# Nanobody variants against the enamine deaminase RidA

The target is the enamine deaminase RidA from Pseudomonadota.

Target sequence: MTDIKRFDTDLRMSQAVVHAQTVYLAGQCGTAHAPIDVQTREALAKVDHHLAAVGSDKTWLLTVTIWLVSIVDYDAVNTVWDAWMPPGAAPARSCGEVQIGGDGYDIEIICTAALP

Starting nanobody (VHH), numbered sequentially rather than by an antibody scheme: EVQLLESGGGEVQPGGSLRLSCAASGFILSEYRVSWYRQAPGKQREWVSTITDAGKLAYAESVKGRFTISRDNAKNTLYLQMSSLRAEDTAVYYCAKEGIVYTPTTRYISFYYWGQGTLVTVKP

In silico complex, binder last:
Amino acid sequence: MTDIKRFDTDLRMSQAVVHAQTVYLAGQCGTAHAPIDVQTREALAKVDHHLAAVGSDKTWLLTVTIWLVSIVDYDAVNTVWDAWMPPGAAPARSCGEVQIGGDGYDIEIICTAALP
Amino acid sequence: EVQLLESGGGEVQPGGSLRLSCAASGFILSEYRVSWYRQAPGKQREWVSTITDAGKLAYAESVKGRFTISRDNAKNTLYLQMSSLRAEDTAVYYCAKEGIVYTPTTRYISFYYWGQGTLVTVKP
Repeated sequence: MTDIKRFDTDLRMSQAVVHAQTVYLAGQCGTAHAPIDVQTREALAKVDHHLAAVGSDKTWLLTVTIWLVSIVDYDAVNTVWDAWMPPGAAPARSCGEVQIGGDGYDIEIICTAALP
Repeated sequence: EVQLLESGGGEVQPGGSLRLSCAASGFILSEYRVSWYRQAPGKQREWVSTITDAGKLAYAESVKGRFTISRDNAKNTLYLQMSSLRAEDTAVYYCAKEGIVYTPTTRYISFYYWGQGTLVTVKP
């Protein structure tokens, strides 16, 4: 019924897809080989950017999946996350250890959100 | 005991160059991810550059192409070669090393060891 809208699309993927009032973001990474707090801030800034580009924002997040290369980074990531997350808007979040594609990426953040 | 000692700061004119050093003791520098950070007056500390134990290099966008991180393993010393300096590069520069701590919940914590910093001033 509802059209599928695709944003920042290349042959392989879209950075954002919108269907039926739901936003699906591609996984977001930071600068390869940078410290984990830097990579986390940059990935979250990309989430903010892509949500804003489709008319949403982080208060509309539904699900967030965080892939970490190593669980030793969990608390450092949470420090950045807690500073970024608005009170009362926490999404359904999962975090786990995953071998991420691409050398030097230590975190990948995968989001869905509602449209306002 | 882990110790980091920065040096090489000073005043420089715009477009000039400067090389910062960070002498490390208490650990083998080439076995760890080590970084430069900076803090301008009234601003939060910001990441500048990293060299990994495998020798991979990463740079903040604001310094890419102007700054080069390197190390001398025989001297256990980290370097930052800065060129094309701008007024916005004025800051106290710190070198940093990651550390890992196990918590009672079996979670792992990364944290940084910091030097005392060296001041770089780029004149208007």

All structures and effects on binding described here are computed predictions, not laboratory measurements.

## Y108S

The binder's Y108, in CDR3, rests against V72 in a helix of the target. Y108S exchanges its aromatic ring for a small polar side chain.

The replacement is predicted to impair binding, so the starting design is kept. The variant cannot be placed reliably on the target. Serine is probably too short to cover the nonpolar valine as the ring does.

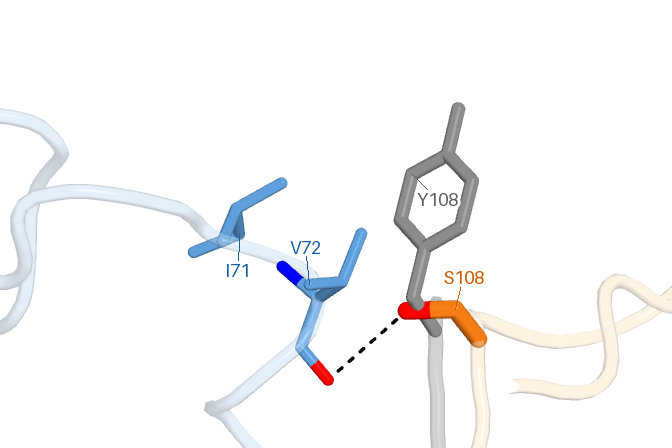
Y108S near target I71 and V72, with the old side chain in gray, the new one in orange and target residues in blue. These views use one predicted model apiece and draw its polar contacts as dashes; the discussion ignores those that don't recur across predictions.

## K56T

In CDR2, K56 lies against target H33 and forms a salt bridge with target D103, both loop residues. K56T makes it shorter and uncharged.

This variant is predicted to be deleterious relative to the start and is set aside. Its binding geometry is uncertain, but threonine plausibly lacks both the reach and the charge to pair with the aspartate.

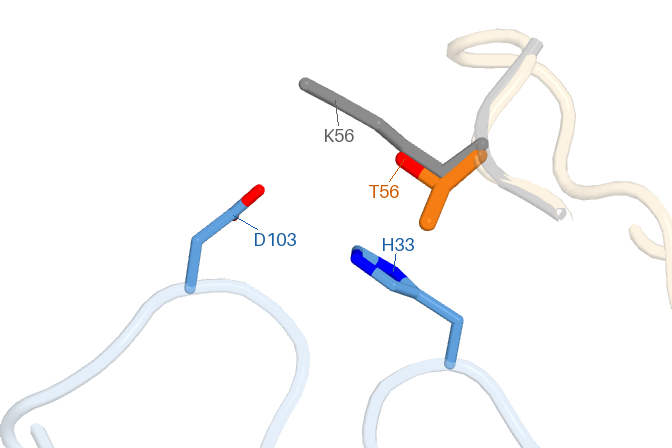
K56T laid onto the earlier design's pose, with target H33 and D103.

## R33L

The binder's R33, in CDR1, forms a salt bridge with target D106 and a hydrogen bond to the backbone of target A34. R33L puts a purely hydrocarbon side chain here.

Leucine is predicted to impair binding, and arginine stays. No dependable complex emerges, perhaps because a leucine side chain can make neither polar interaction.

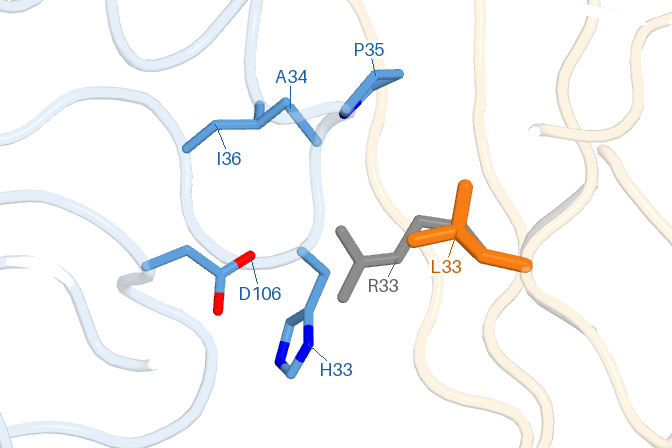
R33L superimposed on the earlier pose, beside target H33 through I36 and D106.

## T50H

T50, in the binder's CDR2, only grazes target H33 and P35. T50H introduces a larger, polar ring.

The change is predicted to be deleterious, leaving the start as the best design so far. The modelled placement is too uncertain to assign contacts. Light contact need not mean spare room, and histidine may crowd the target loop.

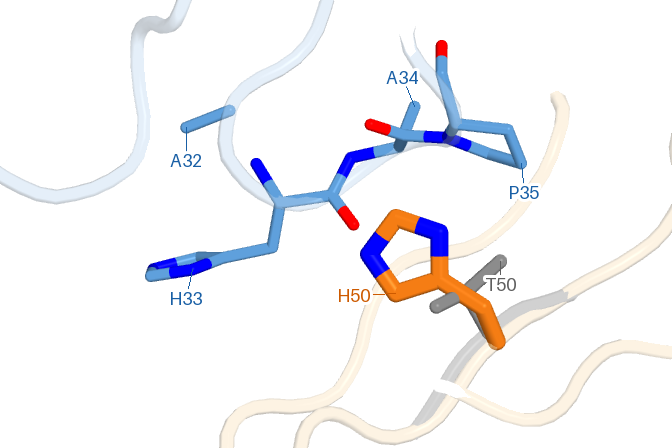
T50H laid onto the earlier pose, next to target A32 through P35.

## S110H

In CDR3, S110 makes only glancing contact with the target's helical residues V72, D73 and A76. S110H gives it a ring that can both donate and accept hydrogen bonds.

This replacement is predicted to improve binding greatly, and it is carried forward. H110 forms a hydrogen bond to the backbone of target V72 and packs against target A76. Elsewhere, packing is lost between binder R107 and target Y74, binder I109 and target D75, and binder Y112 and target P35. Histidine probably spans a gap that serine cannot, and a well-placed hydrogen bond with adjacent packing may outweigh those losses.

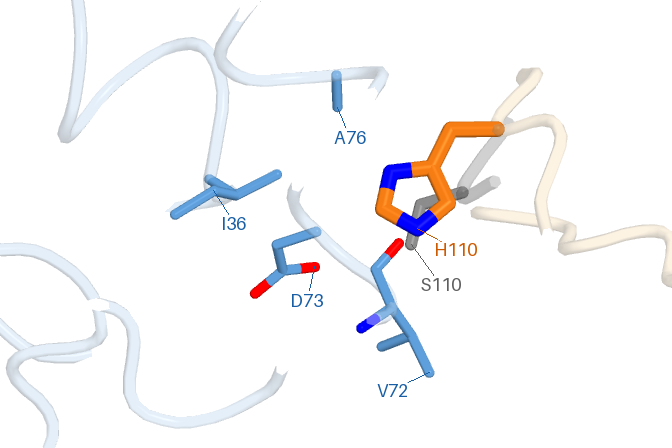
S110H with target I36, V72, D73 and A76.

## T50E

In the design carrying S110H, binder T50 still brushes target H33 and P35. T50E adds length and a negative charge.

Glutamate is predicted to be strongly deleterious and is not kept. The nanobody has no well-defined position on the target. Crowding is a possible cause, perhaps compounded by the cost of removing water from a carboxylate.

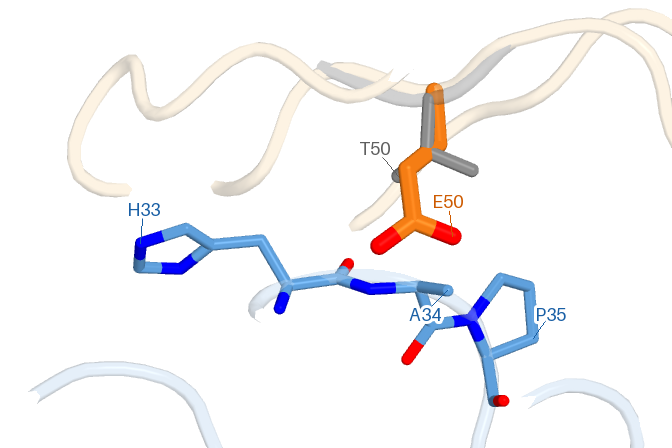
T50E overlaid on the earlier pose, with target H33, A34 and P35.

## R33I

Binder R33 pairs with target D106 in the best design so far. R33I substitutes a branched, nonpolar side chain.

The variant is predicted to impair binding severely and is dropped. It yields no trustworthy arrangement of the two proteins. As with leucine, the likely problem is that the target's aspartate loses its positive partner.

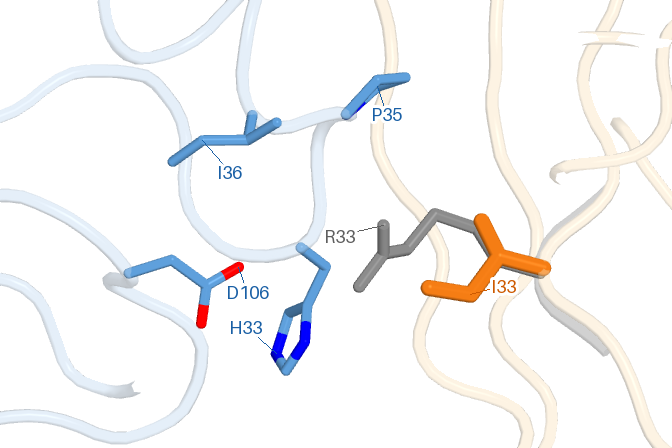
R33I placed on the earlier pose, with target H33, P35, I36 and D106.

## T50L

T50L replaces the binder threonine that lightly touches target H33 and P35 with a larger hydrophobic residue.

The effect is predicted to be strongly deleterious, so T50 remains. L50 does pack against target P35, and binder R33 gains a hydrogen bond to the backbone of target H33. However, R33 loses its salt bridge with target D106, and binder Y112 loses its hydrogen bond to target D37. The extra bulk appears to shift the interface, so that a local gain comes at the expense of polar contacts elsewhere.

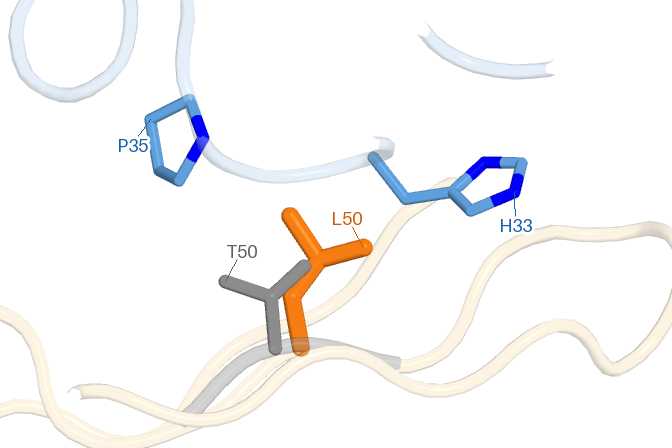
T50L beside target H33 and P35.

## E98D

E98, in CDR3, makes marginal contact with target I36. E98D keeps the negative charge while shortening the side chain by one carbon.

This replacement is predicted to impair binding, and the best design so far still carries only S110H. D98 has no consistent contact with the target. The loss of so faint a touch does not explain the result.

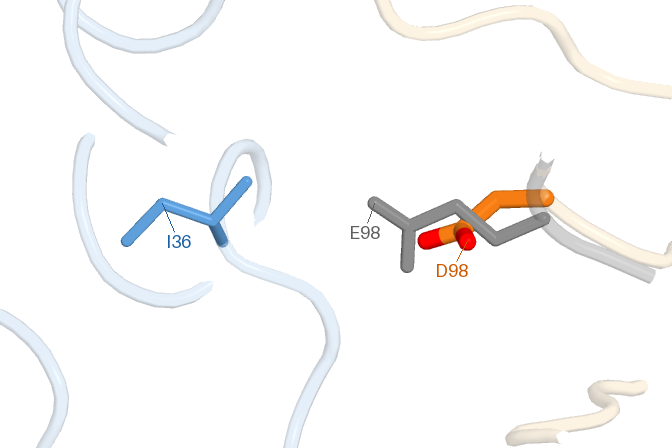
E98D with target I36.

## Y112L

The CDR3 residue Y112 lies against target D37 and forms a hydrogen bond with it. Y112L retains hydrophobic character but removes the ring and its hydroxyl.

Leucine is predicted to be deleterious here, and tyrosine is retained. L112 makes no lasting contact with the target. An aspartate is presumably better served by a long side chain with a hydrogen bond donor at its tip.

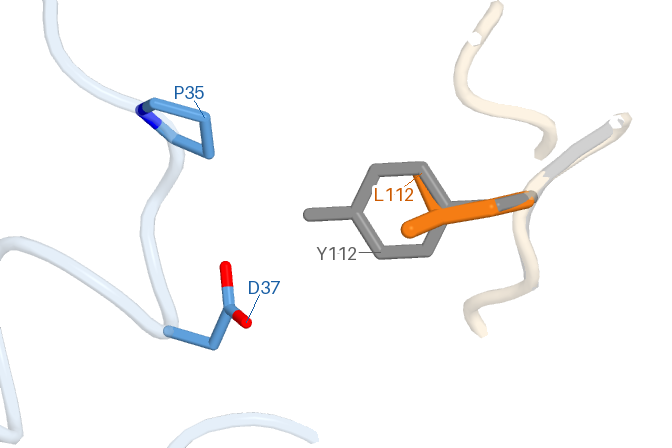
Y112L near target P35 and D37.

## R33Y

R33Y replaces the binder's salt bridge partner for target D106 with an aromatic residue bearing a hydroxyl.

The change is predicted to impair binding greatly and is discarded. The resulting complex is too uncertain to interpret. Tyrosine can donate a hydrogen bond, so the outcome suggests that this alone cannot stand in for arginine's charge and flexible reach.

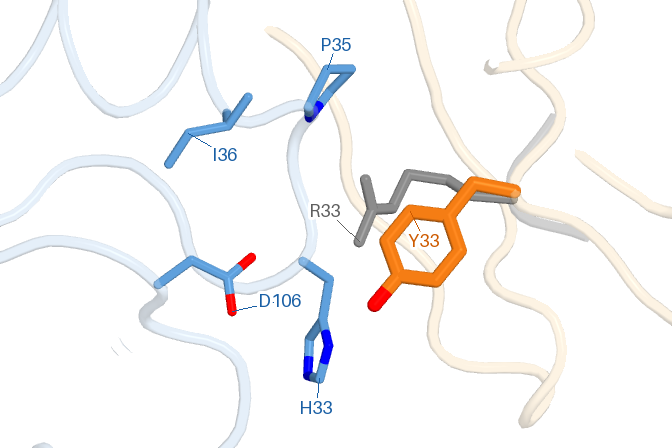
R33Y laid onto the earlier pose, with target H33, P35, I36 and D106.

## T106G

T106, in CDR3, just brushes the target's helical residue D75. T106G removes the side chain altogether.

Glycine is predicted to be beneficial, and it joins S110H in the best design so far. G106 has no persistent target contact of its own, but its neighbor R107 now packs against target D75 and forms a salt bridge with it. Glycine allows backbone angles that threonine disfavors, which may let the loop turn the arginine toward the aspartate. A replacement can thus act through the residue next to it.

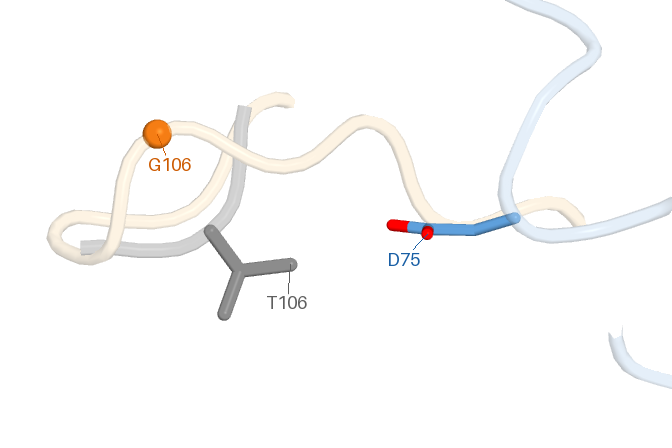
T106G beside target D75.

## Y102R

Y102 also belongs to CDR3 but does not consistently touch the target. Y102R exchanges its aromatic side chain for a positively charged one.

Against the design with S110H and T106G, this variant is predicted to be neutral, and it is not adopted. R102 likewise finds no steady partner. Added positive charge seems to offer little unless it is positioned to meet an acidic residue.

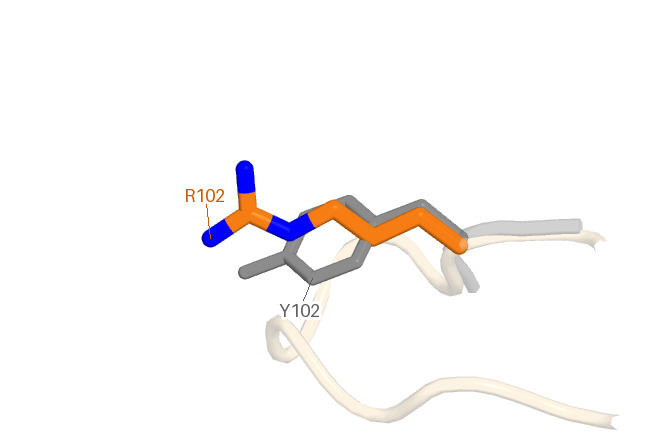
Y102R, with no target residue close enough to be drawn.

## R33W

R33W puts a large, rigid indole in place of the binder arginine that pairs with target D106.

Tryptophan is predicted to be strongly deleterious, so R33 is kept. No reliable binding geometry is obtained. Aliphatic and aromatic replacements alike remove the positive charge, which points to the salt bridge as the feature that matters.

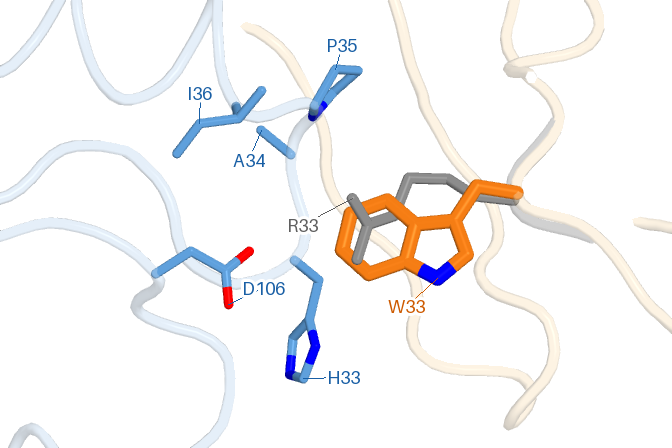
R33W superimposed on the earlier pose, with target H33 through I36 and D106.

## E98T

In the best design so far, binder E98 lightly touches target P35. E98T makes it smaller and uncharged.

The replacement is predicted to be neutral, and glutamate stays. T98 holds no regular contact with the target, while binder R33 gains a hydrogen bond to the backbone of target A34. A negative charge at position 98 therefore appears dispensable. The contacts do not settle why threonine is tolerated when aspartate, tried before T106G was added, is not.

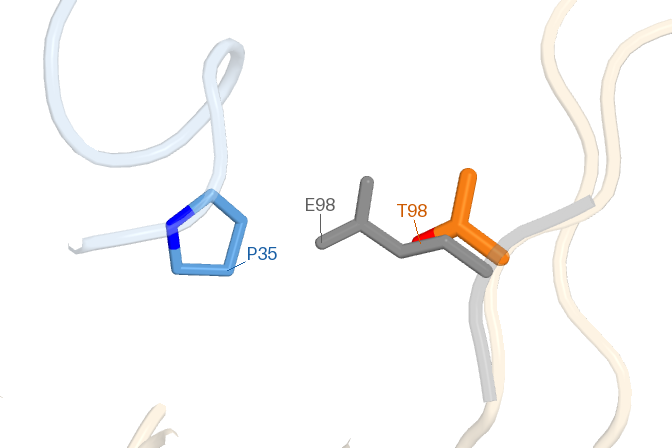
E98T with target P35.

## A58W

A58, in CDR2, sets its methyl group against target H33. A58W offers that histidine a broad aromatic surface.

This variant is predicted to impair binding severely and is not carried forward. Its position on the target is unresolved. Since alanine already reaches the histidine, there is probably no room for an indole.

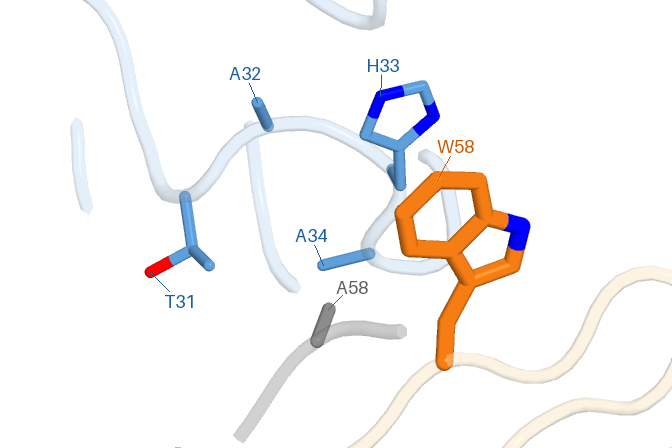
A58W with target T31, A32, H33 and A34.

## H110Y

Binder H110 now forms hydrogen bonds to target D73 and the backbone of target V72, and it packs against target D73 and A76. H110Y substitutes a longer aromatic side chain.

Tyrosine is predicted to be deleterious, so histidine remains. Y110 packs against target I36 and A76 but lacks histidine's hydrogen bonds. Binder I100 also loses its packing with target V72, although binder R33 gains a hydrogen bond to the backbone of target A34. Histidine seems to fit between the alternatives, reaching farther than serine while placing its polar atoms better than tyrosine.

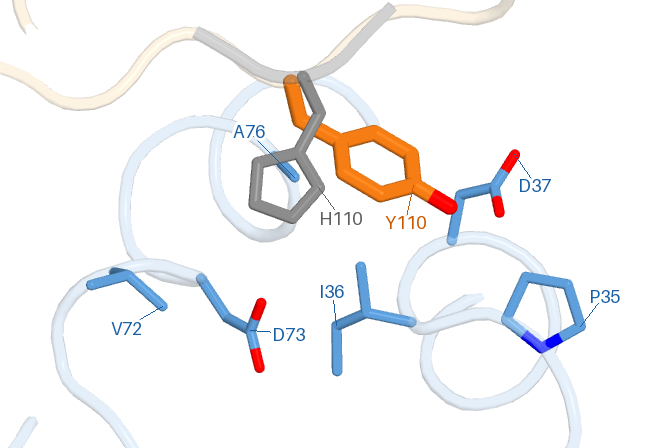
H110Y among target P35, I36, D37, V72, D73 and A76.

## R107W

R107, in CDR3, lies against target D75 and forms a salt bridge with it. R107W trades the charge for a large aromatic ring system.

The exchange is predicted to impair binding and is set aside. W107 rests against target Y74 instead of D75. This aromatic contact apparently does not repay the lost salt bridge, which agrees with the proposed reason for the benefit of T106G.

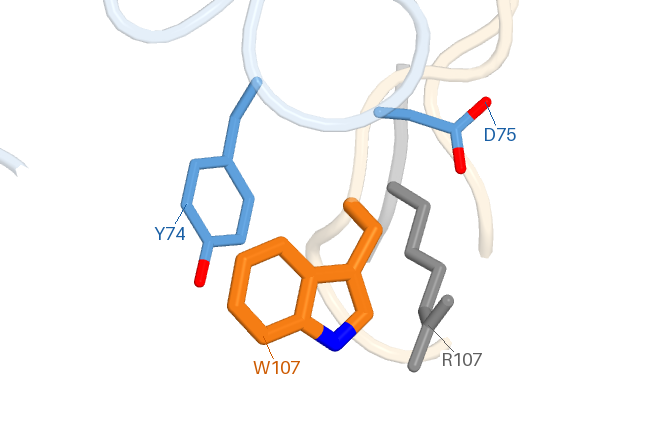
R107W beside target Y74 and D75.

## T50F

T50F places a phenyl ring where the binder's threonine skims target H33 and P35.

Phenylalanine is predicted to be strongly deleterious, and the best design so far is unchanged. The variant settles into no convincing complex. Histidine, glutamate, leucine and phenylalanine differ widely in chemistry but are all larger than threonine, so limited space is the simplest shared explanation.

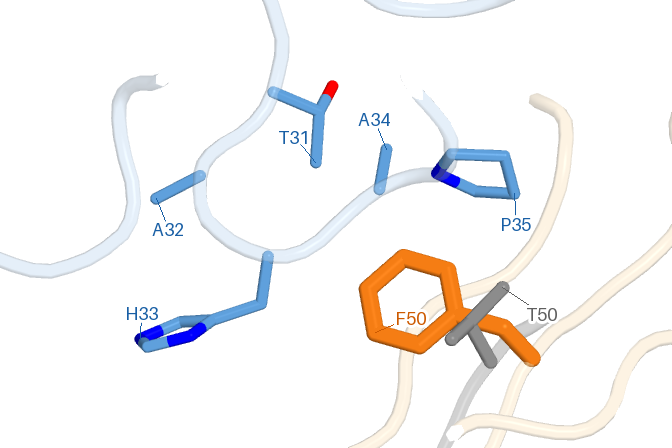
T50F laid onto the earlier pose, with target T31 through P35.

## The resulting design

The best design overall carries S110H and T106G, and it is predicted to bind far better than the start. Its interface is modelled with confidence.

Final sequence: EVQLLESGGGEVQPGGSLRLSCAASGFILSEYRVSWYRQAPGKQREWVSTITDAGKLAYAESVKGRFTISRDNAKNTLYLQMSSLRAEDTAVYYCAKEGIVYTPTGRYIHFYYWGQGTLVTVKP

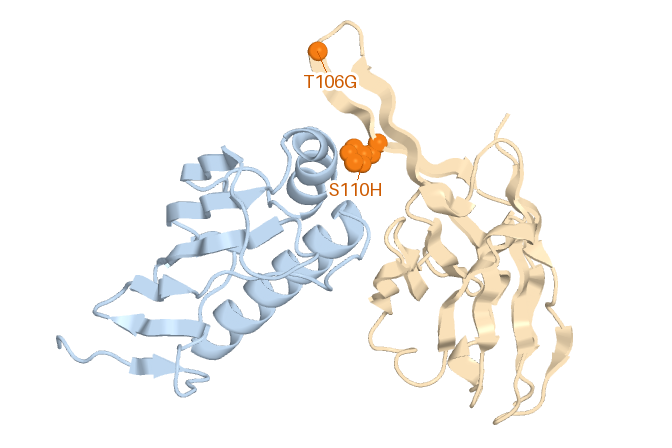
The whole final complex, with the target in pale blue, the binder in pale orange and the changed residues G106 and H110 as orange spheres.

## What this target wants from a binder

The predictions favor a binder that supplies well-placed partners for the target's aspartates. Long, positive side chains suit binder positions 33, 56 and 107, where R33 meets target D106, K56 meets target D103 and R107 meets target D75. At position 112, a tyrosine provides the reach and the hydrogen bond for target D37.

Along the target's helical stretch from V72 to A76, histidine is favored at binder position 110, where it combines packing with hydrogen bonds. The binder's Y108 and I100 cover target V72 with nonpolar surface, and glycine is preferred to threonine at 106, probably because it helps position R107.

Beside the target loop from T31 to P35, the predictions favor small residues at binder positions 50 and 58. The binder's T52 and framework W47 also pack against this loop, although neither they nor I100 are varied here.

The changes to avoid, by these predictions, are adding bulk at 50 or 58, removing the positive charge at 33, 56 or 107, shrinking Y108, and giving up the hydrogen bonds at 110 or 112. Positions 98 and 102 show no predicted gain from the replacements tried, and aspartate at 98 is disfavored. New hydrophobic packing is expected to be a poor trade when it displaces a salt bridge or hydrogen bond to one of the target's aspartates.